The target is a DUF1127 domain-containing protein from Rhodobacterales, possibly just one domain of it.

Target sequence: MTATRSHSRLDVFLEAGRRFLQQKRADAQEAIARYKVYSATKAELSSLSDRSLRDLGIPRSSIRRLALEAAYGL

Starting binder, a nanobody (VHH), numbered sequentially along its chain: QVQLVESGGGLVQAGGSLRLSCAASGYNFEILIGGWFRQAPGKEREGVAAMIISNGRTLYADSVKGRFTISRDKGKNTVYLQMDSLKPEDTATYYCAAIVLDPYGIIRFQWGQGTQVTVSS

Predicted structure:
Amino acid sequence: MTATRSHSRLDVFLEAGRRFLQQKRADAQEAIARYKVYSATKAELSSLSDRSLRDLGIPRSSIRRLALEAAYGL
Amino acid sequence: QVQLVESGGGLVQAGGSLRLSCAASGYNFEILIGGWFRQAPGKEREGVAAMIISNGRTLYADSVKGRFTISRDKGKNTVYLQMDSLKPEDTATYYCAAIVLDPYGIIRFQWGQGTQVTVSS
Repeated sequence: MTATRSHSRLDVFLEAGRRFLQQKRADAQEAIARYKVYSATKAELSSLSDRSLRDLGIPRSSIRRLALEAAYGL
Repeated sequence: QVQLVESGGGLVQAGGSLRLSCAASGYNFEILIGGWFRQAPGKEREGVAAMIISNGRTLYADSVKGRFTISRDKGKNTVYLQMDSLKPEDTATYYCAAIVLDPYGIIRFQWGQGTQVTVSS
């Protein structure tokens, strides 16, 4: 059979549903990954000496913001 | 494991220029924040410049503002330090330092081995 409609409407619907669920799982995994980047970056910046932070002009109060920028591209 | 590899150091006359490179070796590493530190003999290590790679925000020590420029490549695995108008007091071992994301999802602070910059008068 060489008909131009080789896919049933059910097949198309099921494929769209599968892609939707795959997308939602990927979105959740990305959000978790971004938060881990933020959290670990904040920890690493917080562990820098006062001398290092002063030399680079980084007040400790800005560490959270810089970690957000690193993780989320703000 | 990830390693940071510096290059571009050397001997240069005062007023000259050098360009340092720092590359994260390996596959699928990403630099999140890259920076440069330096240490002259008998002195404490000091911060020179840093960049948040995702948005390009730069931070500089007052002693190098207007003379040094930190930059990045599009691949997020190499950071550069362009050093212009070099002075003898810039003579030091320059270390790349970075917060890196490895292909296993681990984030760590990493140092390079250092490259010597010597500025003669």

All structures and outcomes here are computational predictions, judged at the binding interface rather than measured.

Introducing Ile107Phe into the starting binder is predicted to lower binding to the target. Ile107, in CDR3, rests against the target's helical Val37 and Ala40. With phenylalanine there, the binder has no reliable placement, perhaps because the ring is too bulky for that spot. The starting design remains the running best.

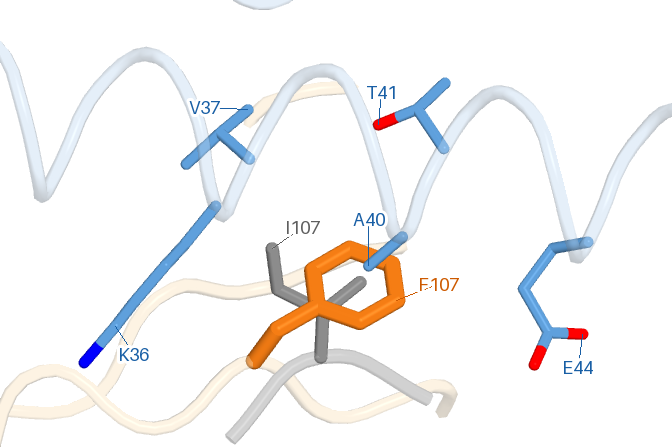
Ile107Phe near target Val37, Ala40 and Glu44, with the old side chain in gray, the new one in orange and the target's residues in blue. Throughout, dashed lines are the polar contacts of just the one model drawn; the text counts only contacts that most of the models share.

With Ser54Gly introduced, the binder's predicted affinity holds roughly steady. Ser54, in CDR2, hydrogen bonds to the backbone of target Glu69 and lies against target Ala70. Glycine makes no lasting contact, so the serine's interactions seem dispensable. The change is not kept.

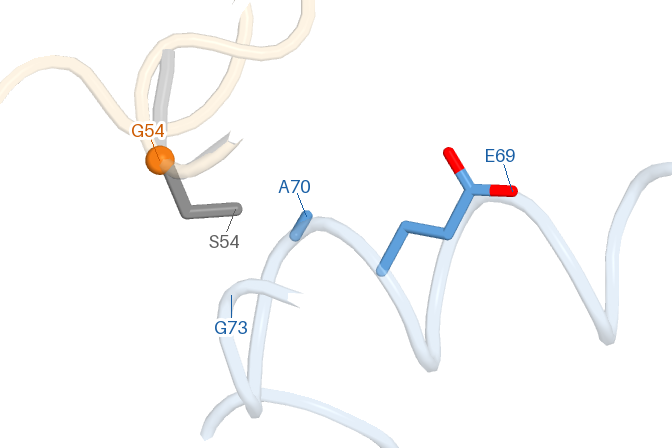
Ser54Gly beside target Glu69, Ala70 and Gly73.

When Phe109Ile is modeled, the complex is about as stable as before. This CDR3 position gives up its contact with Leu48, in a target loop, and instead meets target Glu44 through packing and a backbone hydrogen bond. Elsewhere, binder Glu44 packs against target Arg51, binder Glu46 forms a salt bridge with that arginine, and binder Ile99 reaches target Thr41. The gains may simply offset the loss of Leu48, and the running best stays as it is.

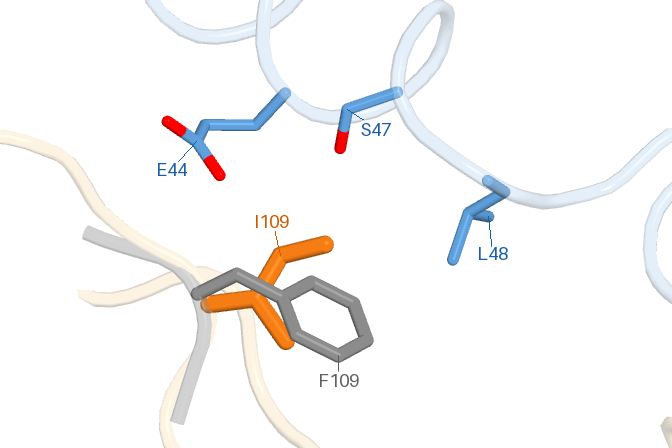
Phe109Ile with target Glu44, Ser47 and Leu48.

Grafting Arg57Glu onto the running best leaves its predicted grip about the same. Arg57, in CDR2, forms a salt bridge with target Glu69, which a glutamate would be expected to repel. The candidate docks differently, with Glu57 paired to target Arg19. The similar result therefore describes another binding mode and does not show that the original site tolerates the reversed charge. Arg57 stays.

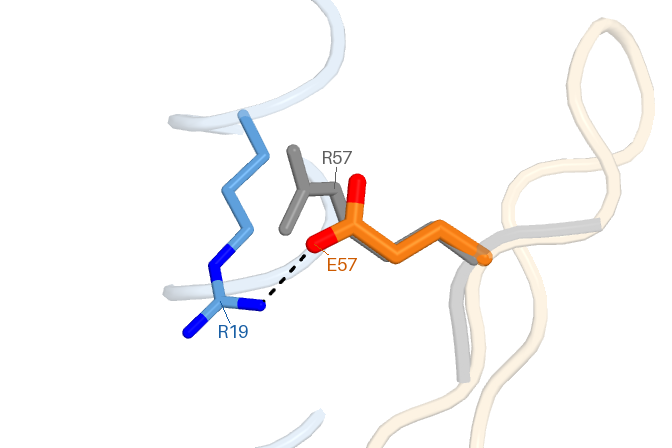
Arg57Glu and target Arg19, with the old binder laid onto the new pose.

The prediction is that Ser54Tyr weakens binding. The serine's contacts with target Glu69 and Ala70 give way to an uncertain docking of the whole binder. Since removing this CDR2 side chain costs little, crowding by the large ring is a likelier cause than the missing serine hydrogen bond. The change is dropped.

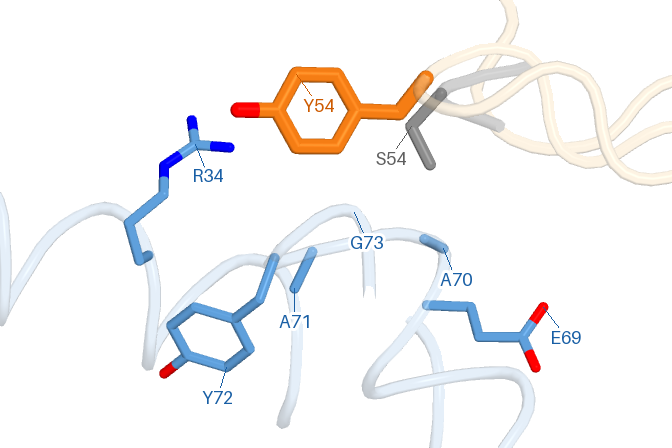
Ser54Tyr near target Glu69, Ala70, Tyr72 and Gly73.

Introducing Arg57Lys and Arg108Asp together is expected to lower binding. Binder Arg57 bridges to target Glu69, while Arg108, in CDR3, only grazes target Glu44. The candidate has no dependable pose. Lysine keeps the charge but offers fewer hydrogen-bonding options, and aspartate brings a negative charge near an acidic target residue. Either could be responsible, and neither is kept.

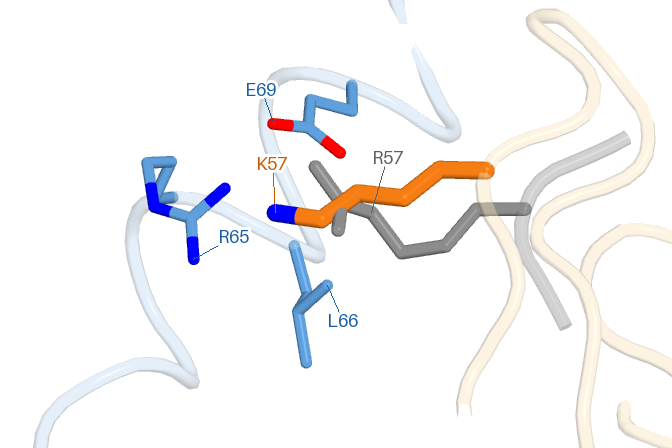
Arg57Lys with target Arg65, Leu66 and Glu69.

With Ile52Met and Ile99Gln introduced, predicted affinity falls. Ile52, in CDR2, sits against target Leu66, Glu69 and Ala70, and Ile99, in CDR3, against target Glu44 and Leu45. How the candidate docks is unclear. Swapping branched hydrophobic side chains for a flexible one and a polar one may disturb both helical patches, though the two effects cannot be separated. Both isoleucines stay.

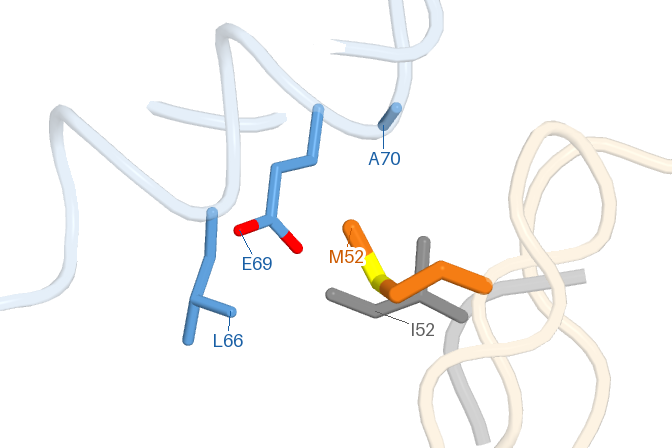
Ile52Met with target Leu66, Glu69 and Ala70.

When Arg57His and Ile99Tyr are modeled together, the complex is destabilized. No trustworthy arrangement replaces the salt bridge from binder Arg57 to target Glu69, or the contacts of binder Ile99 with target Glu44 and Leu45. Histidine is shorter than arginine and mostly uncharged, and tyrosine needs more room than isoleucine, so either might fit poorly. The pair is set aside.

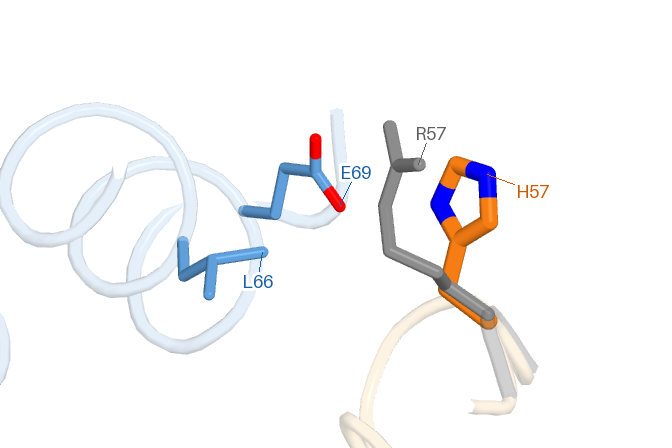
Arg57His near target Leu66 and Glu69, with the candidate laid onto the earlier design's pose.

Grafting Arg57Lys and Leu59Ile onto the running best loosens its predicted grip. In the running best, CDR2 pairs Arg57 with target Glu69 and sets Leu59 against Ile58, in a target loop. The candidate cannot be placed with certainty. Both candidates carrying Lys57 fare worse, which casts suspicion on the lysine, but each has a second change, and here isoleucine's branch near the backbone could also matter. Neither change is retained.

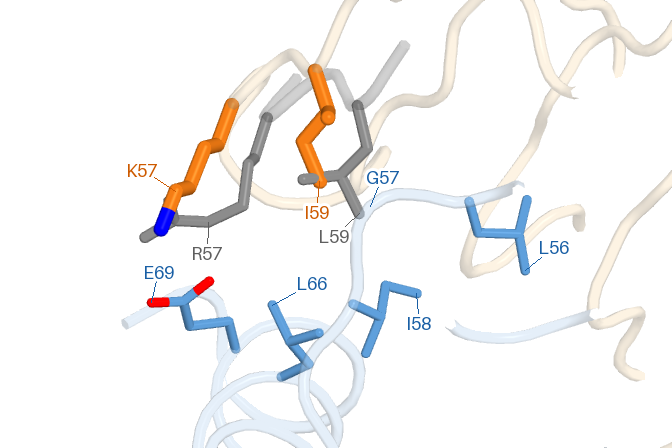
Arg57Lys and Leu59Ile near target Leu56, Ile58, Leu66 and Glu69.

The prediction is that Leu59Met with Phe109Met strengthens binding by a large margin. Binder Met59 keeps the contact with target Ile58. Binder Met109 holds on to target Leu48 while adding packing and a backbone hydrogen bond to target Glu44. Binder Glu46 also gains a salt bridge with target Arg51, and binder Ile99 reaches target Thr41.

Phe109Ile makes much the same gains but loses Leu48, so methionine's long, flexible chain may help by reaching both Glu44 and Leu48. Neither methionine is tested alone, however, and the credit belongs to the pair. This candidate becomes the running best.

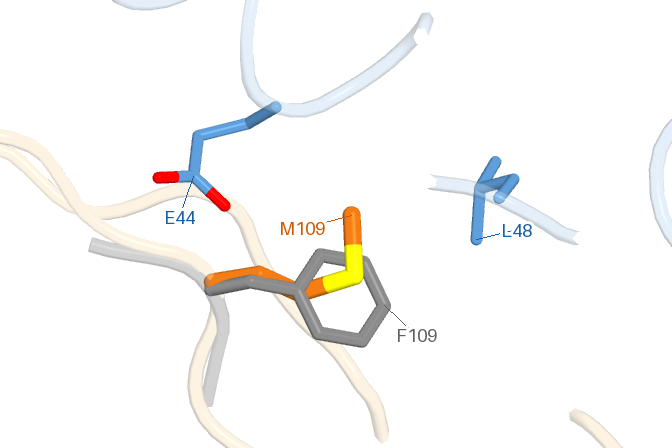
Phe109Met with target Glu44 and Leu48.

Introducing Ala50Gly and Arg57Glu is predicted to lower binding sharply. In CDR2, Ala50 rests on target Leu56, and Arg57 bridges to target Glu69 despite lying near the positive target Arg65. The candidate finds no convincing pose. Glycine removes a small hydrophobic contact, and glutamate would face a like charge at Glu69. Arg57Glu alone shifts the starting binder's pose without a clear penalty, so it cannot simply take the blame. Both changes are dropped.

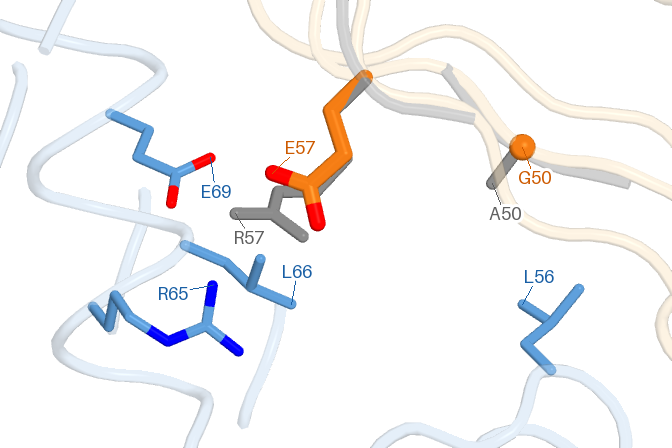
Arg57Glu and Ala50Gly near target Leu56, Arg65, Leu66 and Glu69, with the candidate laid onto the earlier design's pose.

With Leu32Thr and Ile52Asn introduced, predicted affinity falls steeply. Leu32, in CDR1, only brushes target Val37, Thr41 and Ala70, whereas binder Ile52 lies firmly against target Leu66, Glu69 and Ala70. The candidate's placement is unresolved. Both changes put polar groups beside largely nonpolar surface, which may be costly to bury without hydrogen-bond partners. The running best is unchanged.

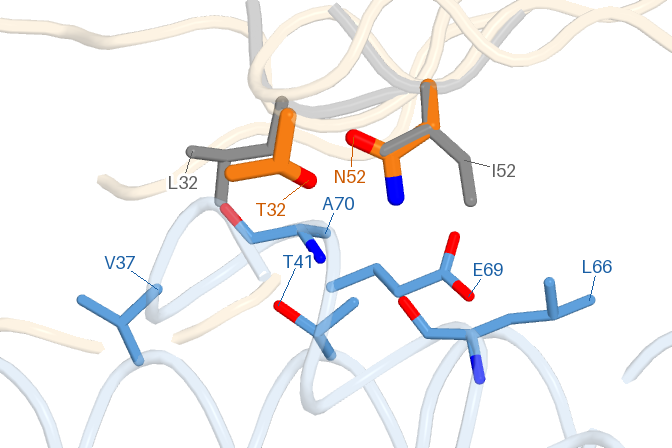
Ile52Asn and Leu32Thr near target Val37, Thr41, Leu66, Glu69 and Ala70, with the candidate laid onto the earlier design's pose.

When Leu32Gly and Arg108Gln are modeled together, the complex is strongly destabilized, and no reliable docking emerges. Binder Leu32 has only glancing contact with target Val37, Thr41 and Ala70, as does binder Arg108 with target Glu44. Such light contacts do not explain so large a loss. One or both residues may help hold the binder's loops in shape, and both stay.

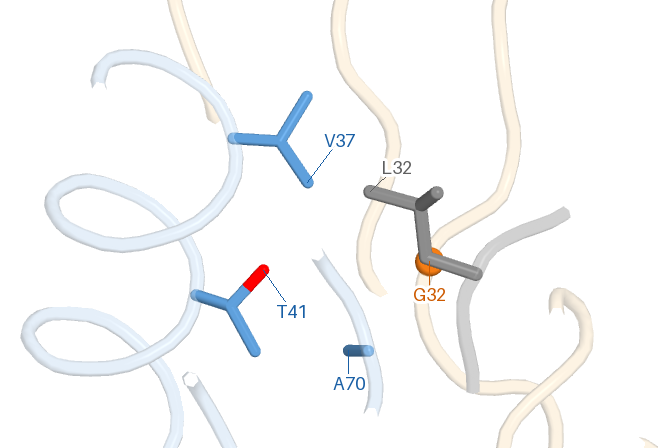
Leu32Gly near target Val37, Thr41 and Ala70.

Grafting Pro103Glu onto the running best leaves its modeled grip essentially unchanged. Neither proline nor glutamate at this CDR3 position makes sustained contact with the target, so the added charge probably just faces solvent. The change is not carried forward.

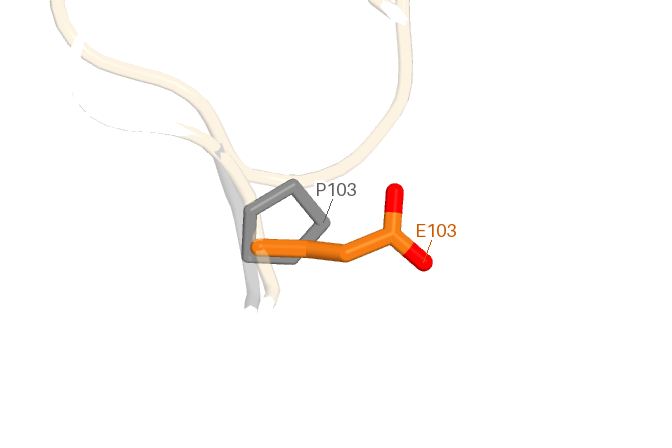
Pro103Glu, with no target residue close enough to be drawn.

The prediction is that Asn55Tyr with Met109His greatly weakens binding. Asn55, in CDR2, hydrogen bonds to target Glu69, and binder Met109 spans target Glu44 and Leu48. With both replaced, the binder's position is uncertain. Tyrosine may be too large to reproduce the asparagine's bond, and a rigid, polar histidine may suit Leu48 poorly. Their shares are unknown, and neither is kept.

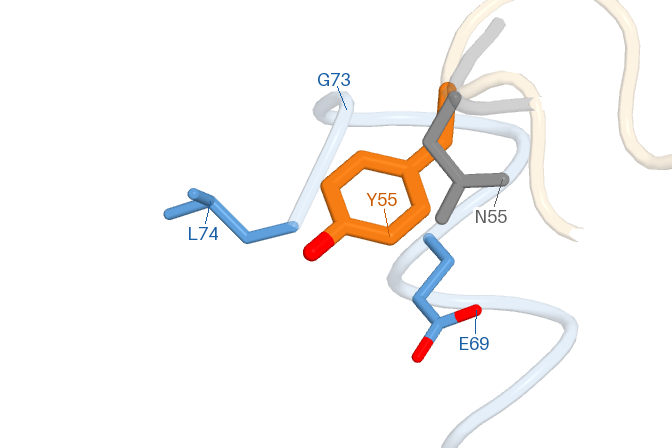
Asn55Tyr with target Glu69, Gly73 and Leu74.

Introducing Ser54Ala is predicted to raise binding. The binder gives up the serine's hydrogen bond to the backbone of target Glu69, and the alanine lightly touches target Glu69, Ala70 and Gly73. In the starting design, glycine here is neutral and tyrosine is worse. A methyl group may therefore be a good size for this spot, giving a little contact without crowding it or burying a hydroxyl. The candidate becomes the running best.

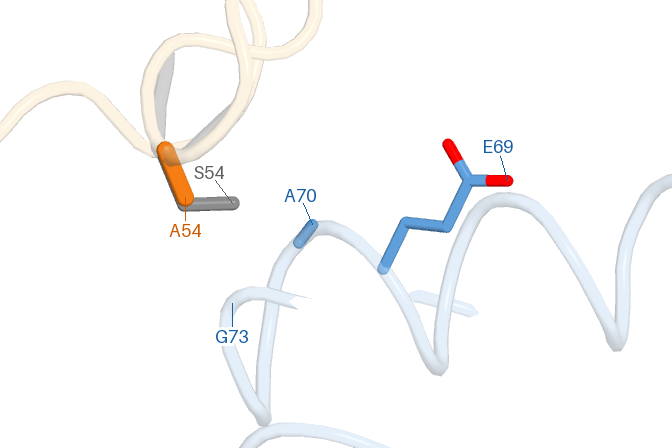
Ser54Ala beside target Glu69, Ala70 and Gly73.

With Ile107Val introduced, predicted affinity rises. Binder Val107 rests against the same target residues as isoleucine, Val37 and Ala40, so no new partner explains the gain. Taken with the poorer result for phenylalanine, this suggests that a compact side chain lets CDR3 settle more comfortably against the helix. The change joins the running best.

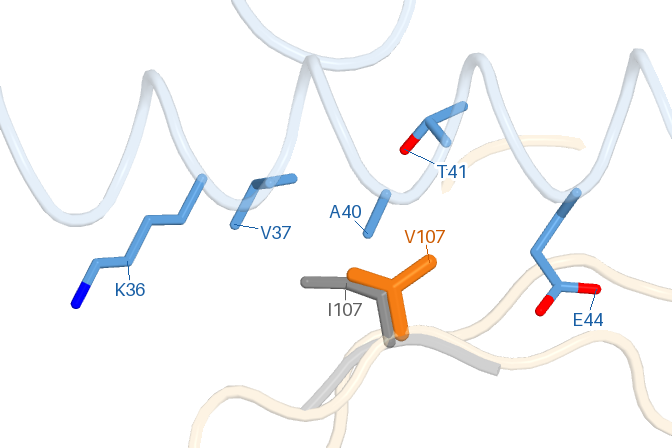
Ile107Val near target Val37, Ala40 and Glu44.

When Gly105Leu is modeled, the stability of the complex hardly shifts. The CDR3 glycine has no persistent contact with the target, and leucine just skims target Ala33. That is probably too little hydrophobic contact to matter, and Gly105 stays.

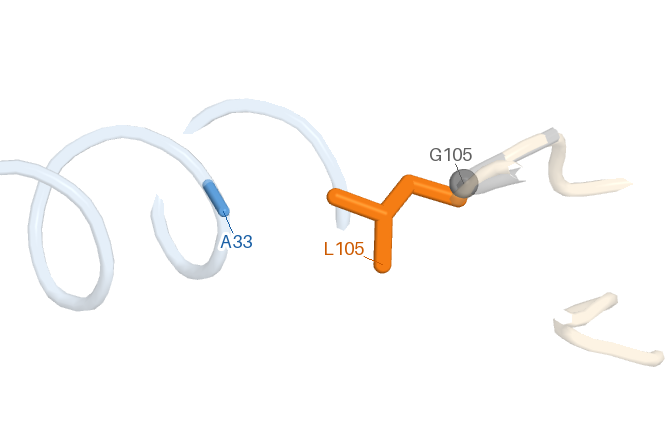
Gly105Leu near target Ala33.

Grafting Ile52Thr and Leu101Lys onto the running best greatly loosens its predicted grip. Binder Thr52 keeps contact with target Glu69 and Ala70 but loses Leu66, which binder Met59 now touches. In CDR3, Leu101 lies against target Val37, whereas lysine only grazes it. Hydrophobic contact thins at both positions, which plausibly explains the loss, though neither change is isolated. Both are dropped.

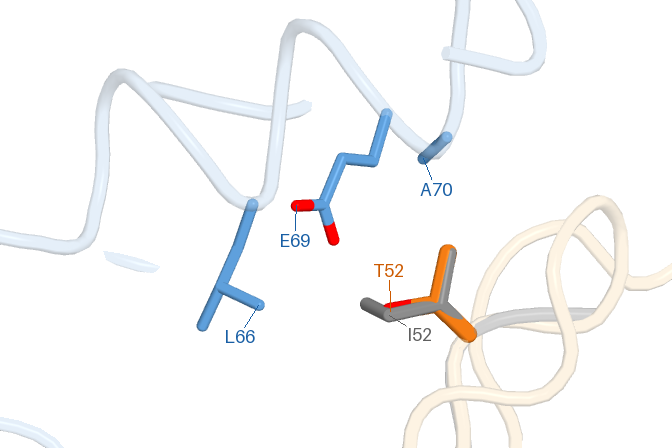
Ile52Thr with target Leu66, Glu69 and Ala70.

The best design overall carries Ser54Ala, Leu59Met, Ile107Val and Phe109Met. It is predicted to bind far better than the starting binder, and its interface is modeled with confidence.

Final sequence: QVQLVESGGGLVQAGGSLRLSCAASGYNFEILIGGWFRQAPGKEREGVAAMIIANGRTMYADSVKGRFTISRDKGKNTVYLQMDSLKPEDTATYYCAAIVLDPYGIVRMQWGQGTQVTVSS

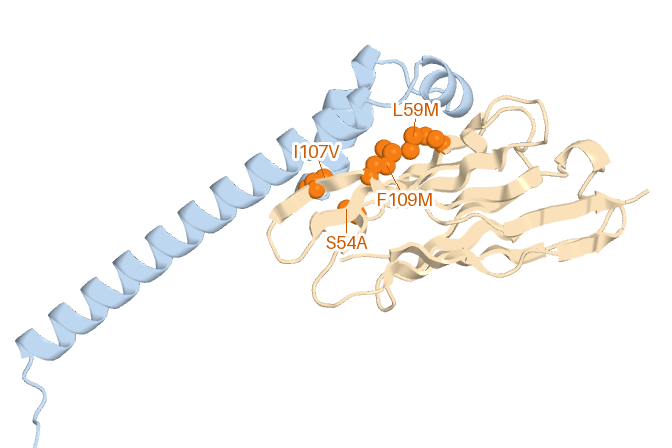
The final complex, with the target in pale blue, the binder in pale orange and the side chains that differ from the start as orange spheres.

The predictions favor a binder that covers this target's helices with small to medium hydrophobic side chains. In CDR3, Val107 meets target Val37 and Ala40, Leu101 meets target Val37, and Ile99 meets target Thr41, Glu44 and Leu45. Ile33, in CDR1, lies between target Leu45 and Ala70. In CDR2, Ala50 meets target Leu56, and Ile52 covers target Leu66, Glu69 and Ala70, with a small alanine preferred at position 54. As a pair, flexible methionines are favored at binder positions 59 and 109, where they reach the target's loop residues Ile58 and Leu48.

Polar contacts complete the modeled interface. Binder Asn55 and Arg57 both engage target Glu69, and the backbone of binder position 109 is placed where a hydrogen bond links Met109 to target Glu44. In the framework, binder Glu44 forms a salt bridge with target Arg51, Gly47 has a backbone hydrogen bond with target Asp55, and Phe37 rests on target Ser52. These framework positions are untested, as is Ile33. Like charges remain close between binder Glu46 and target Asp55, and between binder Arg57 and target Arg65.

The predictions argue against large aromatic rings at binder positions 54 and 107, and reversing the charge at 57 risks a different pose. On the weaker evidence of paired changes, they also discourage polar or charged residues at 52, 99, 101 and 109, and replacing Leu32, Ala50, Asn55, Arg57 or Arg108. Binder positions 103 and 105 tolerate the changes tried but offer no predicted gain.